Minibinder design against Dyadobacter phosphoesterase HXTX

The target was phosphoesterase HXTX from Dyadobacter.

Target sequence: MEQTHFSQDEPARDPLVATLLITPAAQDYFDRLRQMHFPPERNYLNAHLTLFHALPDEPWIMEDIIKLAQDQPPFTVTALQVVSLGFGTAFKIGAPELPALHQTLQKHWSQYLTNQDRQKRNFHITVQNKVEPAAAKKLLAELSGSFEPFSFAVSGIRLWRYKGGPWEFLTTIPFQGSIPATEQTEL

Starting binder: MKITFDELEEAAREVFEEKLEENGGVIPDAMKFSEAVISEVYDEYGDDFSDDILFDIVFDVLMNGLQ

Backbone model:
């Protein structure tokens, strides 16, 4: 029997969010910016690098991520630039491994994904949202004026359950593939 | 006004397309255009979804549409 209970989108289950595990130094850096610039009454979350926004809450989601993680080595990503959408500010994050990882799971899960998760993912870490445009322009100018690209490691996938505002943490699935001997992964 | 994640994504795309048509198919100022799109989406759906979900949906619509 086809899995048709998702097609009506009744709010019977909260979807899963998949984010990437970044280094503690990078996590601290983005969290501090988010604490300073995100309105405190709206800031339910730490900074995060999202891979999938709304996965079905099914055990095979975690099982598939575990299988992928067995062969995925940790990899380096780069904060490439600061961007704004007028009411907030984010860092664009890039690495060839990011779209590759997304596309592998996207292809595997395609019939179960939302429209957004089937599209190209524009990887970013948001540090400000829901502020006046003047505040967003000010932060964009401040961060961009001294910006130099910097890199940090991604070493796993974190799963959360979306709860409307805050997310419920479920687990971290570390990448277990062999790392080429290349460089230290620090912020 | 509660809608699904797919309906929200579709609504954000429709706002993008409507504003593009209003501008005669051109986007001379990407930041002002982005501001107008996200403002309308936030005004209509800001209480129905978390701030991070709203930002991320509009971010993908804009980045993929402006390319």
């Amino acid at each position: 029997m086809e899995q048709t209970h998702f097609s009506q989108d009744e709010p019977a289950r909260d979807p899963l969010v998949a984010t990437l595990l970044i280094t503690p130094a990078a996590q601290d850096y983005f969290d501090r910016l988010r604490q300073m610039h995100f309105p405190p009454e709206r800031n339910y979350l730490n900074a995060h690098l999202t891979l999938f926004h709304a996965l079905p809450d099914e055990p095979w989601i975690m099982e598939d991520i575990i299988k992928l993680a067995q062969d995925q080595p940790p990899f380096t990503v780069t904060a490439l630039q600061v961007v704004s959408l007028g009411f907030g500010t984010a860092f664009k994050i890039g690495a060839p491994e990011l779209p590759a990882l997304h596309q592998t799971l996207q292809k595997h899960w395609s019939q179960y994904l939302t429209n957004q998760d089937r599209q190209k993912r524009n990887f970013h870490i948001t540090v400000q949202n829901k502020v006046e445009p003047a505040a967003a322009k000010k932060l964009l100018a401040e961060l961009s004026g001294s910006f130099e690209p910097f890199s940090f490691a991604v070493s796993g996938i974190r799963l959360w359950r979306y709860k409307g505002g805050p997310w419920e943490f479920l687990t971290t699935i570390p990448f277990q593939g062999s790392i080429p001997a290349t460089e230290q992964t620090e912020l | 006004m509660k809608i699904t994640f797919d309906e929200l994504e579709e609504a954000a795309r429709e706002v993008f397309e409507e504003k593009l048509e209003e501008n005669g198919g051109v986007i001379p100022d990407a930041m002002k255009f982005s501001e107008a799109v996200i403002s309308e989406v936030y005004d209509e759906y800001g209480d129905d979804f978390s701030d991070d979900i709203l930002f991320d949906i509009v971010f993908d619509v804009l980045m993929n549409g402006l390319q």

All structures and binding outcomes described here were computed, not measured.

Round 1. The starting binder, as the first reference, received two swaps: aspartate 6 to valine and isoleucine 53 to tyrosine. Asp6 had hydrogen-bonded to the backbone of target Asn115, and Ile53 had rested against target Tyr162. Predicted binding was reduced, and both swaps were dropped. Binder Tyr53 added contact with target His53, but Val6 lost the hydrogen bond, which may have outweighed that gain.

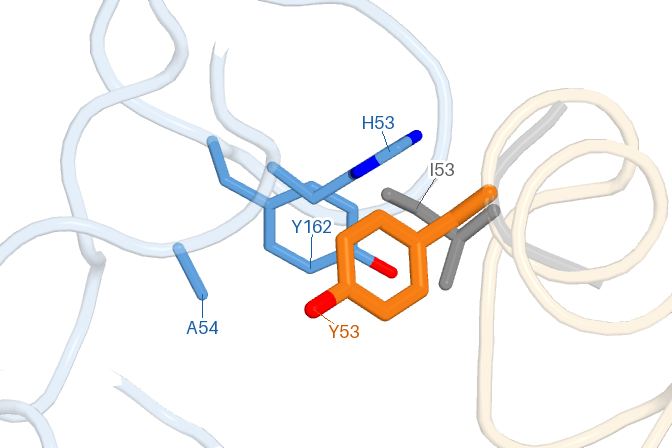
Isoleucine 53 (gray) to tyrosine (orange), with target His53, Ala54 and Tyr162 in blue. Throughout, dashed lines are the polar contacts of just the one model drawn; some don't hold up in repeat predictions, and the text doesn't count them.

Round 2. The swaps were aspartate 51 to valine and aspartate 52 to glycine, in binder helix 3. Asp51 had formed salt bridges with target Arg42 and Lys130, and Asp52 with target Arg34. The model rated the variant far less likely to bind. It found no reliable placement, plausibly because these basic target residues had lost their acidic partners.

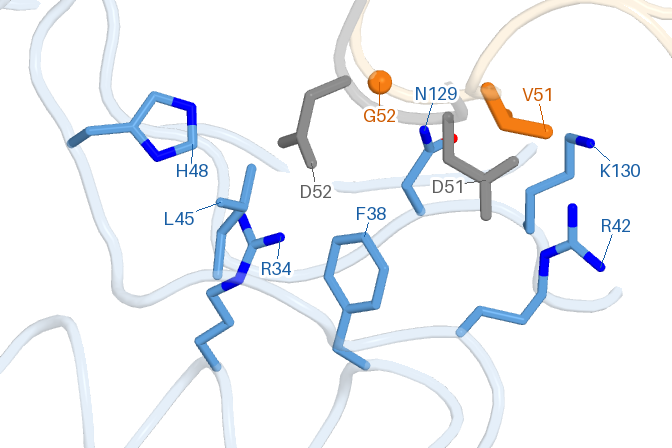
Aspartate 51 to valine and aspartate 52 to glycine, overlaid on the earlier pose near target Arg34, Arg42 and Lys130.

Round 3. This round changed serine 34 to lysine and aspartate 60 to serine. Ser34 had grazed target Leu85, while Asp60 had bonded to target Gln116, Arg121 and Asn122. Predicted binding fell sharply. Binder Lys34 leaned on target Leu85, but Ser60 kept neither the salt bridge nor the hydrogen bonds, probably the main cost.

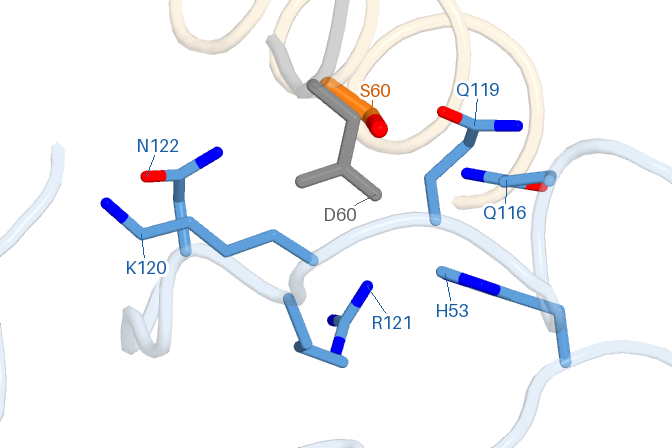
Aspartate 60 to serine, with target Gln116, Arg121 and Asn122.

Round 4. Three swaps came together: glutamate 9 to valine, glutamate 35 to lysine and aspartate 60 to asparagine. On the target, Glu9 had touched Asn115 and Gln116, Glu35 had met Gly86, Phe87 and Pro133, and Asp60 had paired with Arg121. The set was predicted to diminish binding greatly. Binder Asn60 still bonded to target Asn122 but lacked the salt bridge, suggesting that charge mattered, though the other swaps may have contributed.

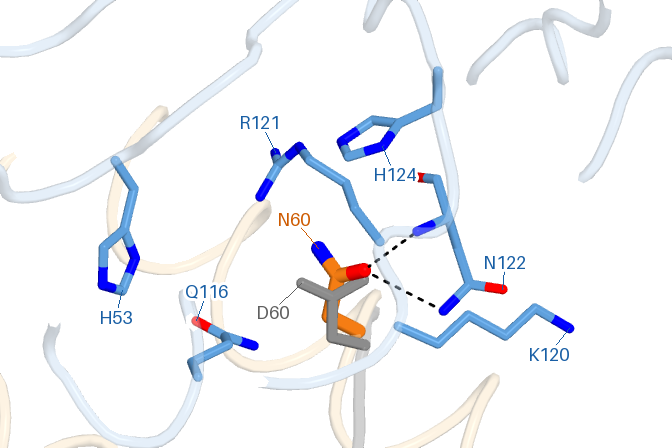
Aspartate 60 to asparagine, beside target Gln116, Arg121 and Asn122.

Round 5. Next came glycine 46 to tyrosine, valine 58 to alanine and methionine 63 to aspartate. Gly46 had brushed target Arg42 and Lys130, Val58 had grazed target Leu85, and Met63 had lain against target Asn122. Predicted binding was greatly reduced. No dependable complex emerged, so contacts could not explain the result; losing a flexible loop glycine and hydrophobic bulk may have disturbed the fold.

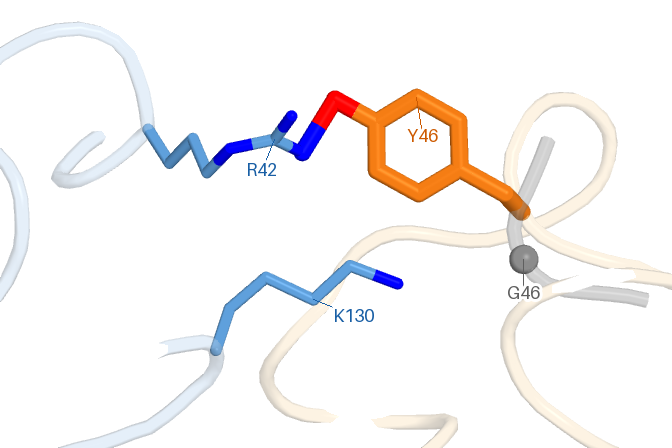
Glycine 46 to tyrosine, near target Arg42 and Lys130.

Round 6. The swaps were serine 50 to methionine, phenylalanine 55 to tyrosine and aspartate 56 to tyrosine. On the target, Ser50 had met Tyr162 and Gly164, Phe55 had nestled among Leu85, Gly88, Ala90 and Thr126, and Asp56 had hydrogen-bonded to His53 and His124. Binding became far less likely, by the model. The binder could not be placed with confidence, perhaps because the tyrosines crowded closely fitted sites.

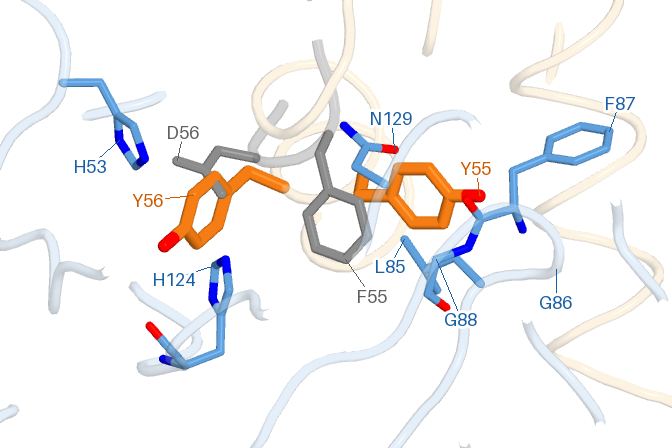
Phenylalanine 55 and aspartate 56 to tyrosine, overlaid on the earlier pose near target His53, Leu85 and His124.

Round 7. This round combined phenylalanine 5 to methionine, serine 50 to glutamine and isoleucine 53 to methionine. All three original residues had touched target Tyr162. Predicted binding was essentially unchanged, and the reference stayed. Binder Met5 lost target Pro15, while Gln50 reached target Gly165 and Met53 reached target His53 and Trp167, so gains and losses may have cancelled.

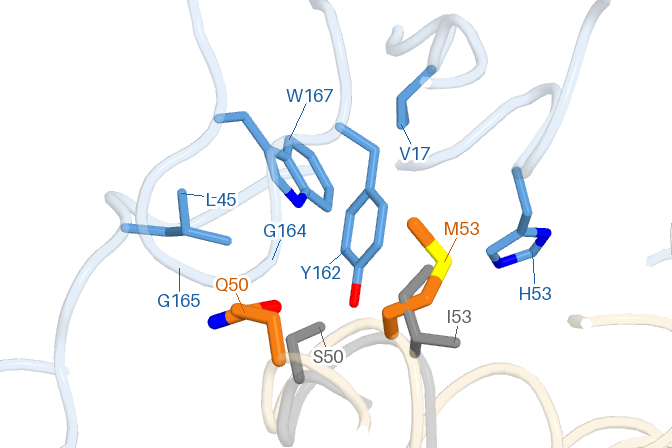
Serine 50 to glutamine and isoleucine 53 to methionine, with target Tyr162, Gly165 and Trp167.

Round 8. The binder received serine 34 to aspartate, phenylalanine 49 to tyrosine and phenylalanine 59 to tryptophan. The first two positions had made only glancing contact, whereas Phe59 had sat against target Val83, Leu85, Asn122 and His124. Predicted binding declined. Binder Trp59 kept those neighbours and added hydrogen bonds, while Phe55 lost target Thr126. The larger ring may have shifted helix 3, but the contacts gave no clear explanation.

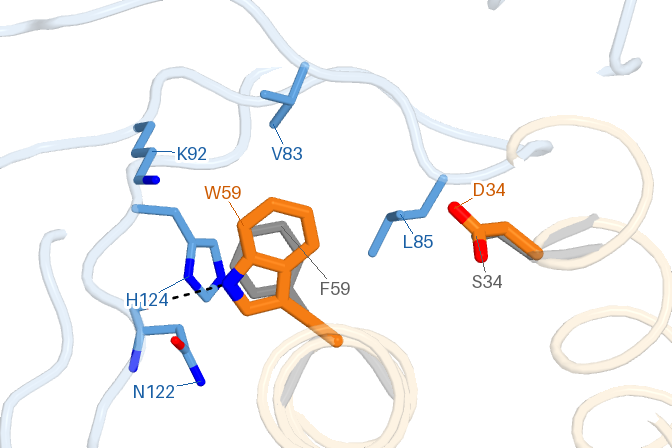
Phenylalanine 59 to tryptophan and serine 34 to aspartate, with target Val83, Leu85, Asn122 and His124.

Round 9. Serine 39 to tyrosine was paired with leucine 54 to tryptophan. Ser39 had contacted target Phe87, and Leu54 had skimmed target Lys130. The pair was predicted to diminish binding. Binder Trp54 settled against target Lys130, but Tyr39 hardly reached target Phe87 and binder Tyr42 lost target Asn129, suggesting that the added bulk displaced neighbours.

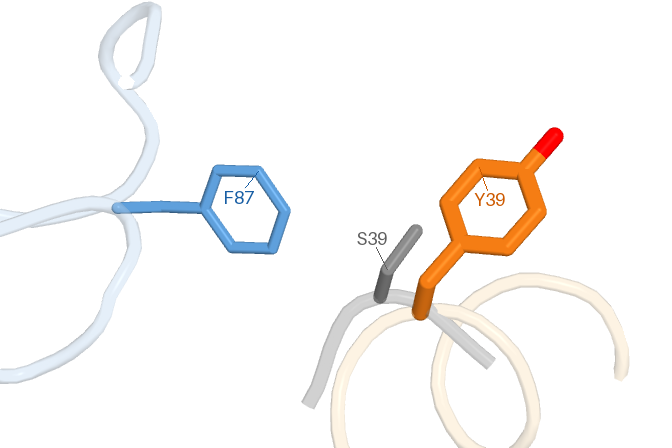
Serine 39 to tyrosine, beside target Phe87.

Round 10. The swaps were serine 39 to glutamate, phenylalanine 59 to leucine and aspartate 60 to alanine. Their target partners had included Phe87, Leu85 and Arg121, respectively. Predicted binding dropped steeply. There was no trustworthy pose; shrinking an aromatic contact while removing the adjacent salt bridge probably left helix 3 poorly anchored.

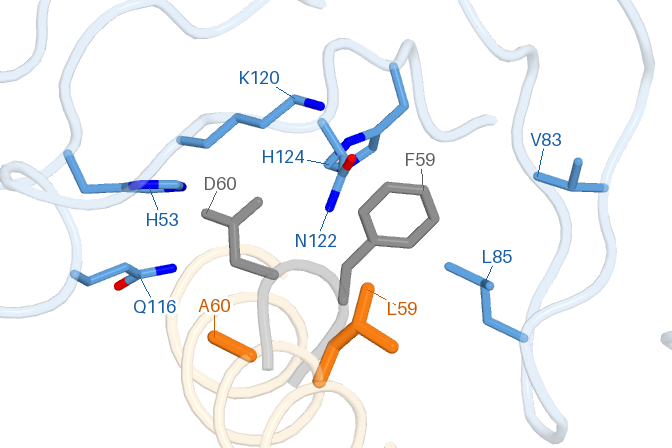
Phenylalanine 59 to leucine and aspartate 60 to alanine, near target Val83, Leu85 and Asn122.

Round 11. This round changed glutamate 9 to phenylalanine, isoleucine 38 to tyrosine and aspartate 52 to glutamate, one in each helix. On the target, Glu9 had touched Asn115 and Gln116, Ile38 had met Leu85 and Phe87, and Asp52 had paired with Arg34. Predicted binding improved, and this variant became the reference. Binder Phe9 also reached target Gln119, and Tyr38 hydrogen-bonded to target Asn129 and the Lys130 backbone. Binder Glu52 kept the salt bridge and bonded to target His48. Extending contacts while retaining the old partners probably helped, though no swap could be credited alone.

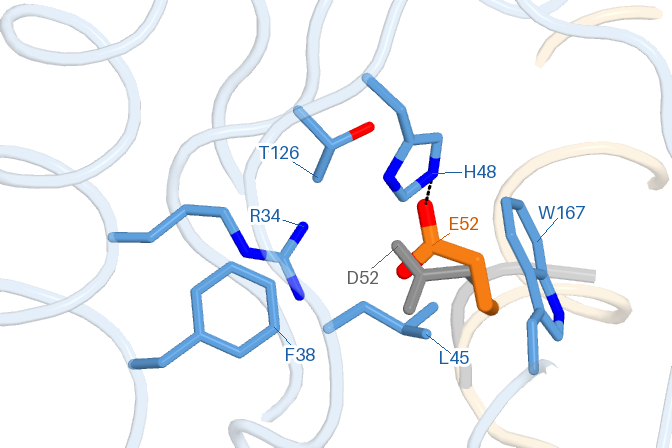
Aspartate 52 to glutamate, with target Arg34, Leu45 and His48.

Round 12. Next came phenylalanine 9 to histidine, glutamate 52 to glutamine and aspartate 56 to threonine. Phe9 had covered target Asn115, Gln116 and Gln119, Glu52 had bonded to target Arg34 and His48, and Asp56 to target His53 and His124. By the model, the variant was much less likely to bind. His9 retained only target Gln116, and the side-chain bonds of both acids vanished, a likely source of the decline.

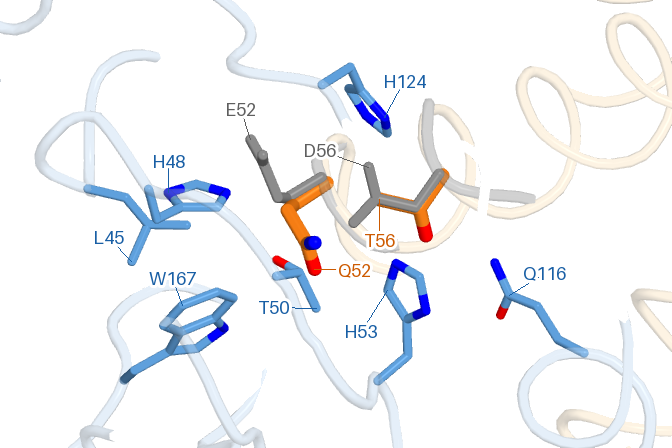
Glutamate 52 to glutamine and aspartate 56 to threonine, with target His48, His53 and His124.

Round 13. Tyrosine 38 to leucine accompanied leucine 62 to proline. Tyr38 had spanned target Leu85, Phe87, Asn129 and Lys130, while Leu62 had only grazed target Leu85. Predicted binding was sharply reduced. Binder Leu38 kept just target Phe87, and Pro62 made no lasting contact. Proline may also have distorted helix 3, where Asp56, Ile57 and Asp60 all lost interactions.

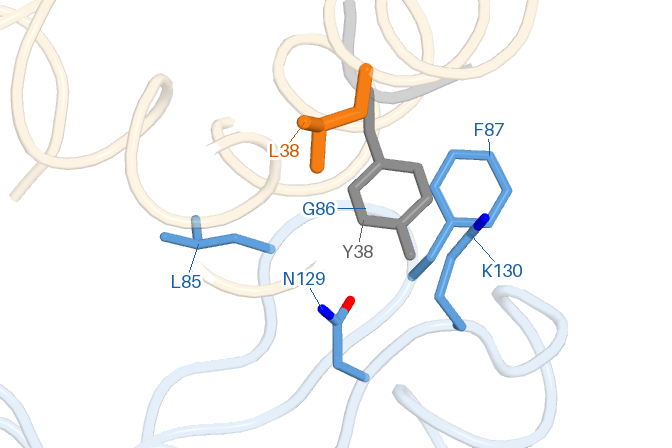
Tyrosine 38 to leucine, with target Leu85, Phe87, Asn129 and Lys130.

Round 14. The swaps were aspartate 6 to glutamate, glutamate 35 to arginine and aspartate 56 to glutamate. Their target partners had included Asn115, Pro133 and His53, respectively. Predicted binding stayed about level, so the reference was retained. Binder Glu6 and Glu56 gained salt bridges to target Arg118 and Arg121, and Arg35 kept the earlier packing. The contacts did not explain why the new bridges brought no net benefit.

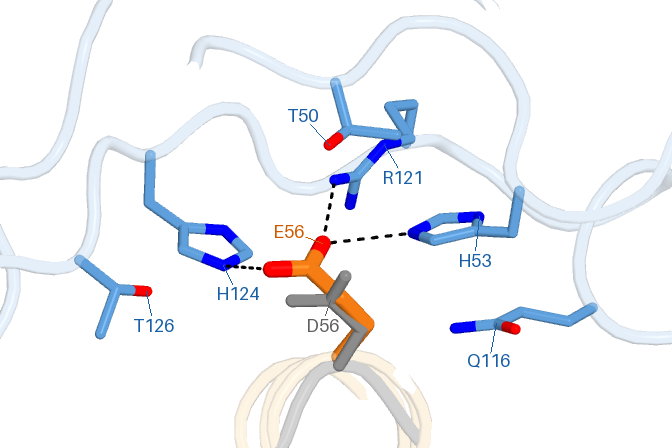
Aspartate 56 to glutamate, with target His53, Arg121 and His124.

Round 15. Phenylalanine 55 to isoleucine was combined with phenylalanine 59 to tyrosine. Both rings had bordered target Leu85, with Phe55 also reaching target Gly88, Ala90 and Thr126. The model judged binding less likely. Binder Tyr59 preserved its contacts, but Ile55 lost those last three, suggesting that it underfilled the site.

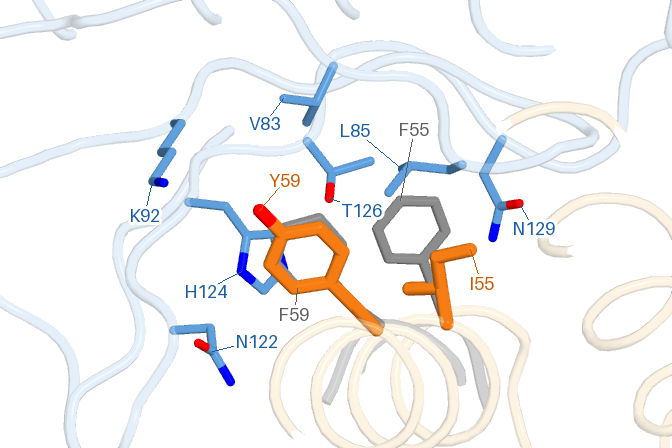
Phenylalanine 59 to tyrosine and phenylalanine 55 to isoleucine, with target Leu85, His124 and Thr126.

Round 16. The binder received serine 50 to aspartate and valine 61 to leucine. Ser50, in the loop before helix 3, had rested on target Tyr162; Val61 had lacked any persistent target contact. The pair was predicted to boost binding and was carried into the reference. Binder Asp50 hydrogen-bonded to target Tyr44 and Tyr162, although binder Tyr38 lost its bond to target Asn129. A carboxylate accepting bonds from tyrosine hydroxyls was a plausible cause, but Leu61, still away from the target, could have helped indirectly.

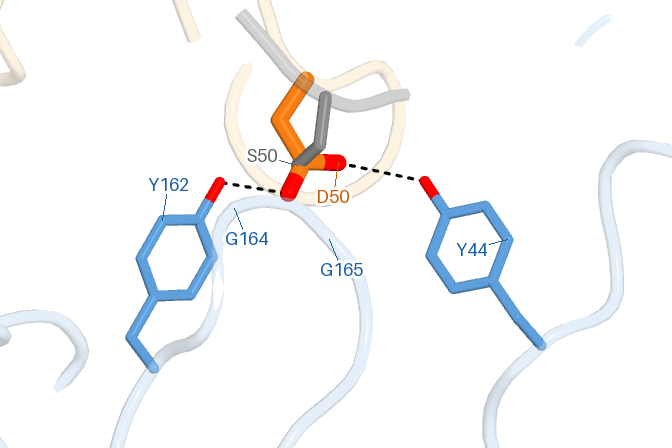
Serine 50 to aspartate, with target Tyr44 and Tyr162.

Round 17. Two swaps fell in helix 2: glutamate 35 to isoleucine and tyrosine 42 to threonine. Glu35 had touched target Pro133 and made a backbone hydrogen bond with target Leu85, while Tyr42 had bonded to target Lys130. Predicted binding was reduced. Ile35 lay against target Gly86 and Pro133 without the backbone bond, and the shorter Thr42 had no stable contact. New salt bridges from binder Asp47 and Asp51 to target Lys130 apparently did not compensate.

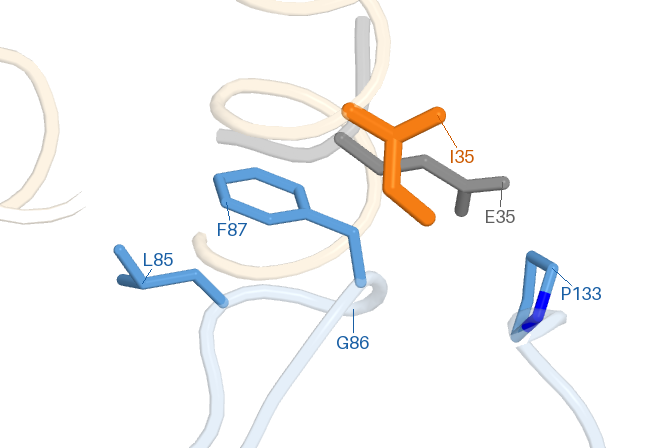
Glutamate 35 to isoleucine, with target Leu85, Gly86 and Pro133.

The best design came from round 16, with a confidently modelled interface and predicted binding far above that of the start. It carried glutamate 9 to phenylalanine, isoleucine 38 to tyrosine, serine 50 to aspartate, aspartate 52 to glutamate and valine 61 to leucine.

Final binder: MKITFDELFEAAREVFEEKLEENGGVIPDAMKFSEAVYSEVYDEYGDDFDDEILFDIVFDLLMNGLQ

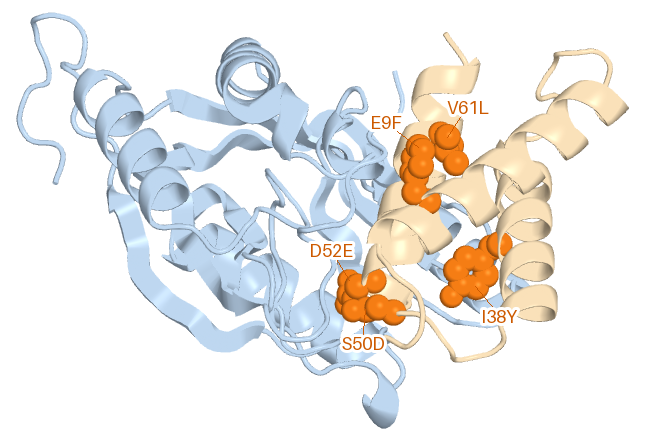
The final complex, with the target pale blue, the binder pale orange and side chains that differ from the start as orange spheres.

The predictions favored an interface centred on an acidic helix 3 with aromatic anchors. Binder Asp51, Glu52 and Asp60 paired with target Arg42, Arg34 and Arg121, respectively. Either aspartate or glutamate at binder position 56 suited target His53 and His124, and Asp50 in the preceding loop suited target Tyr44 and Tyr162. Phenylalanine was favored at binder positions 55 and 59, on the hydrophobic surface around target Leu85. From the other helices, binder Tyr38 and Tyr42 reached target Lys130, while binder Phe9 and an acid at position 6 engaged the stretch around target Asn115.

The predictions disfavored designs that neutralized the helix 3 acids, resized the phenylalanine anchors, shortened Tyr38 or Tyr42, added bulk at binder positions 39 and 54, or put proline in helix 3. Because every round combined swaps, each of these preferences remained an inference.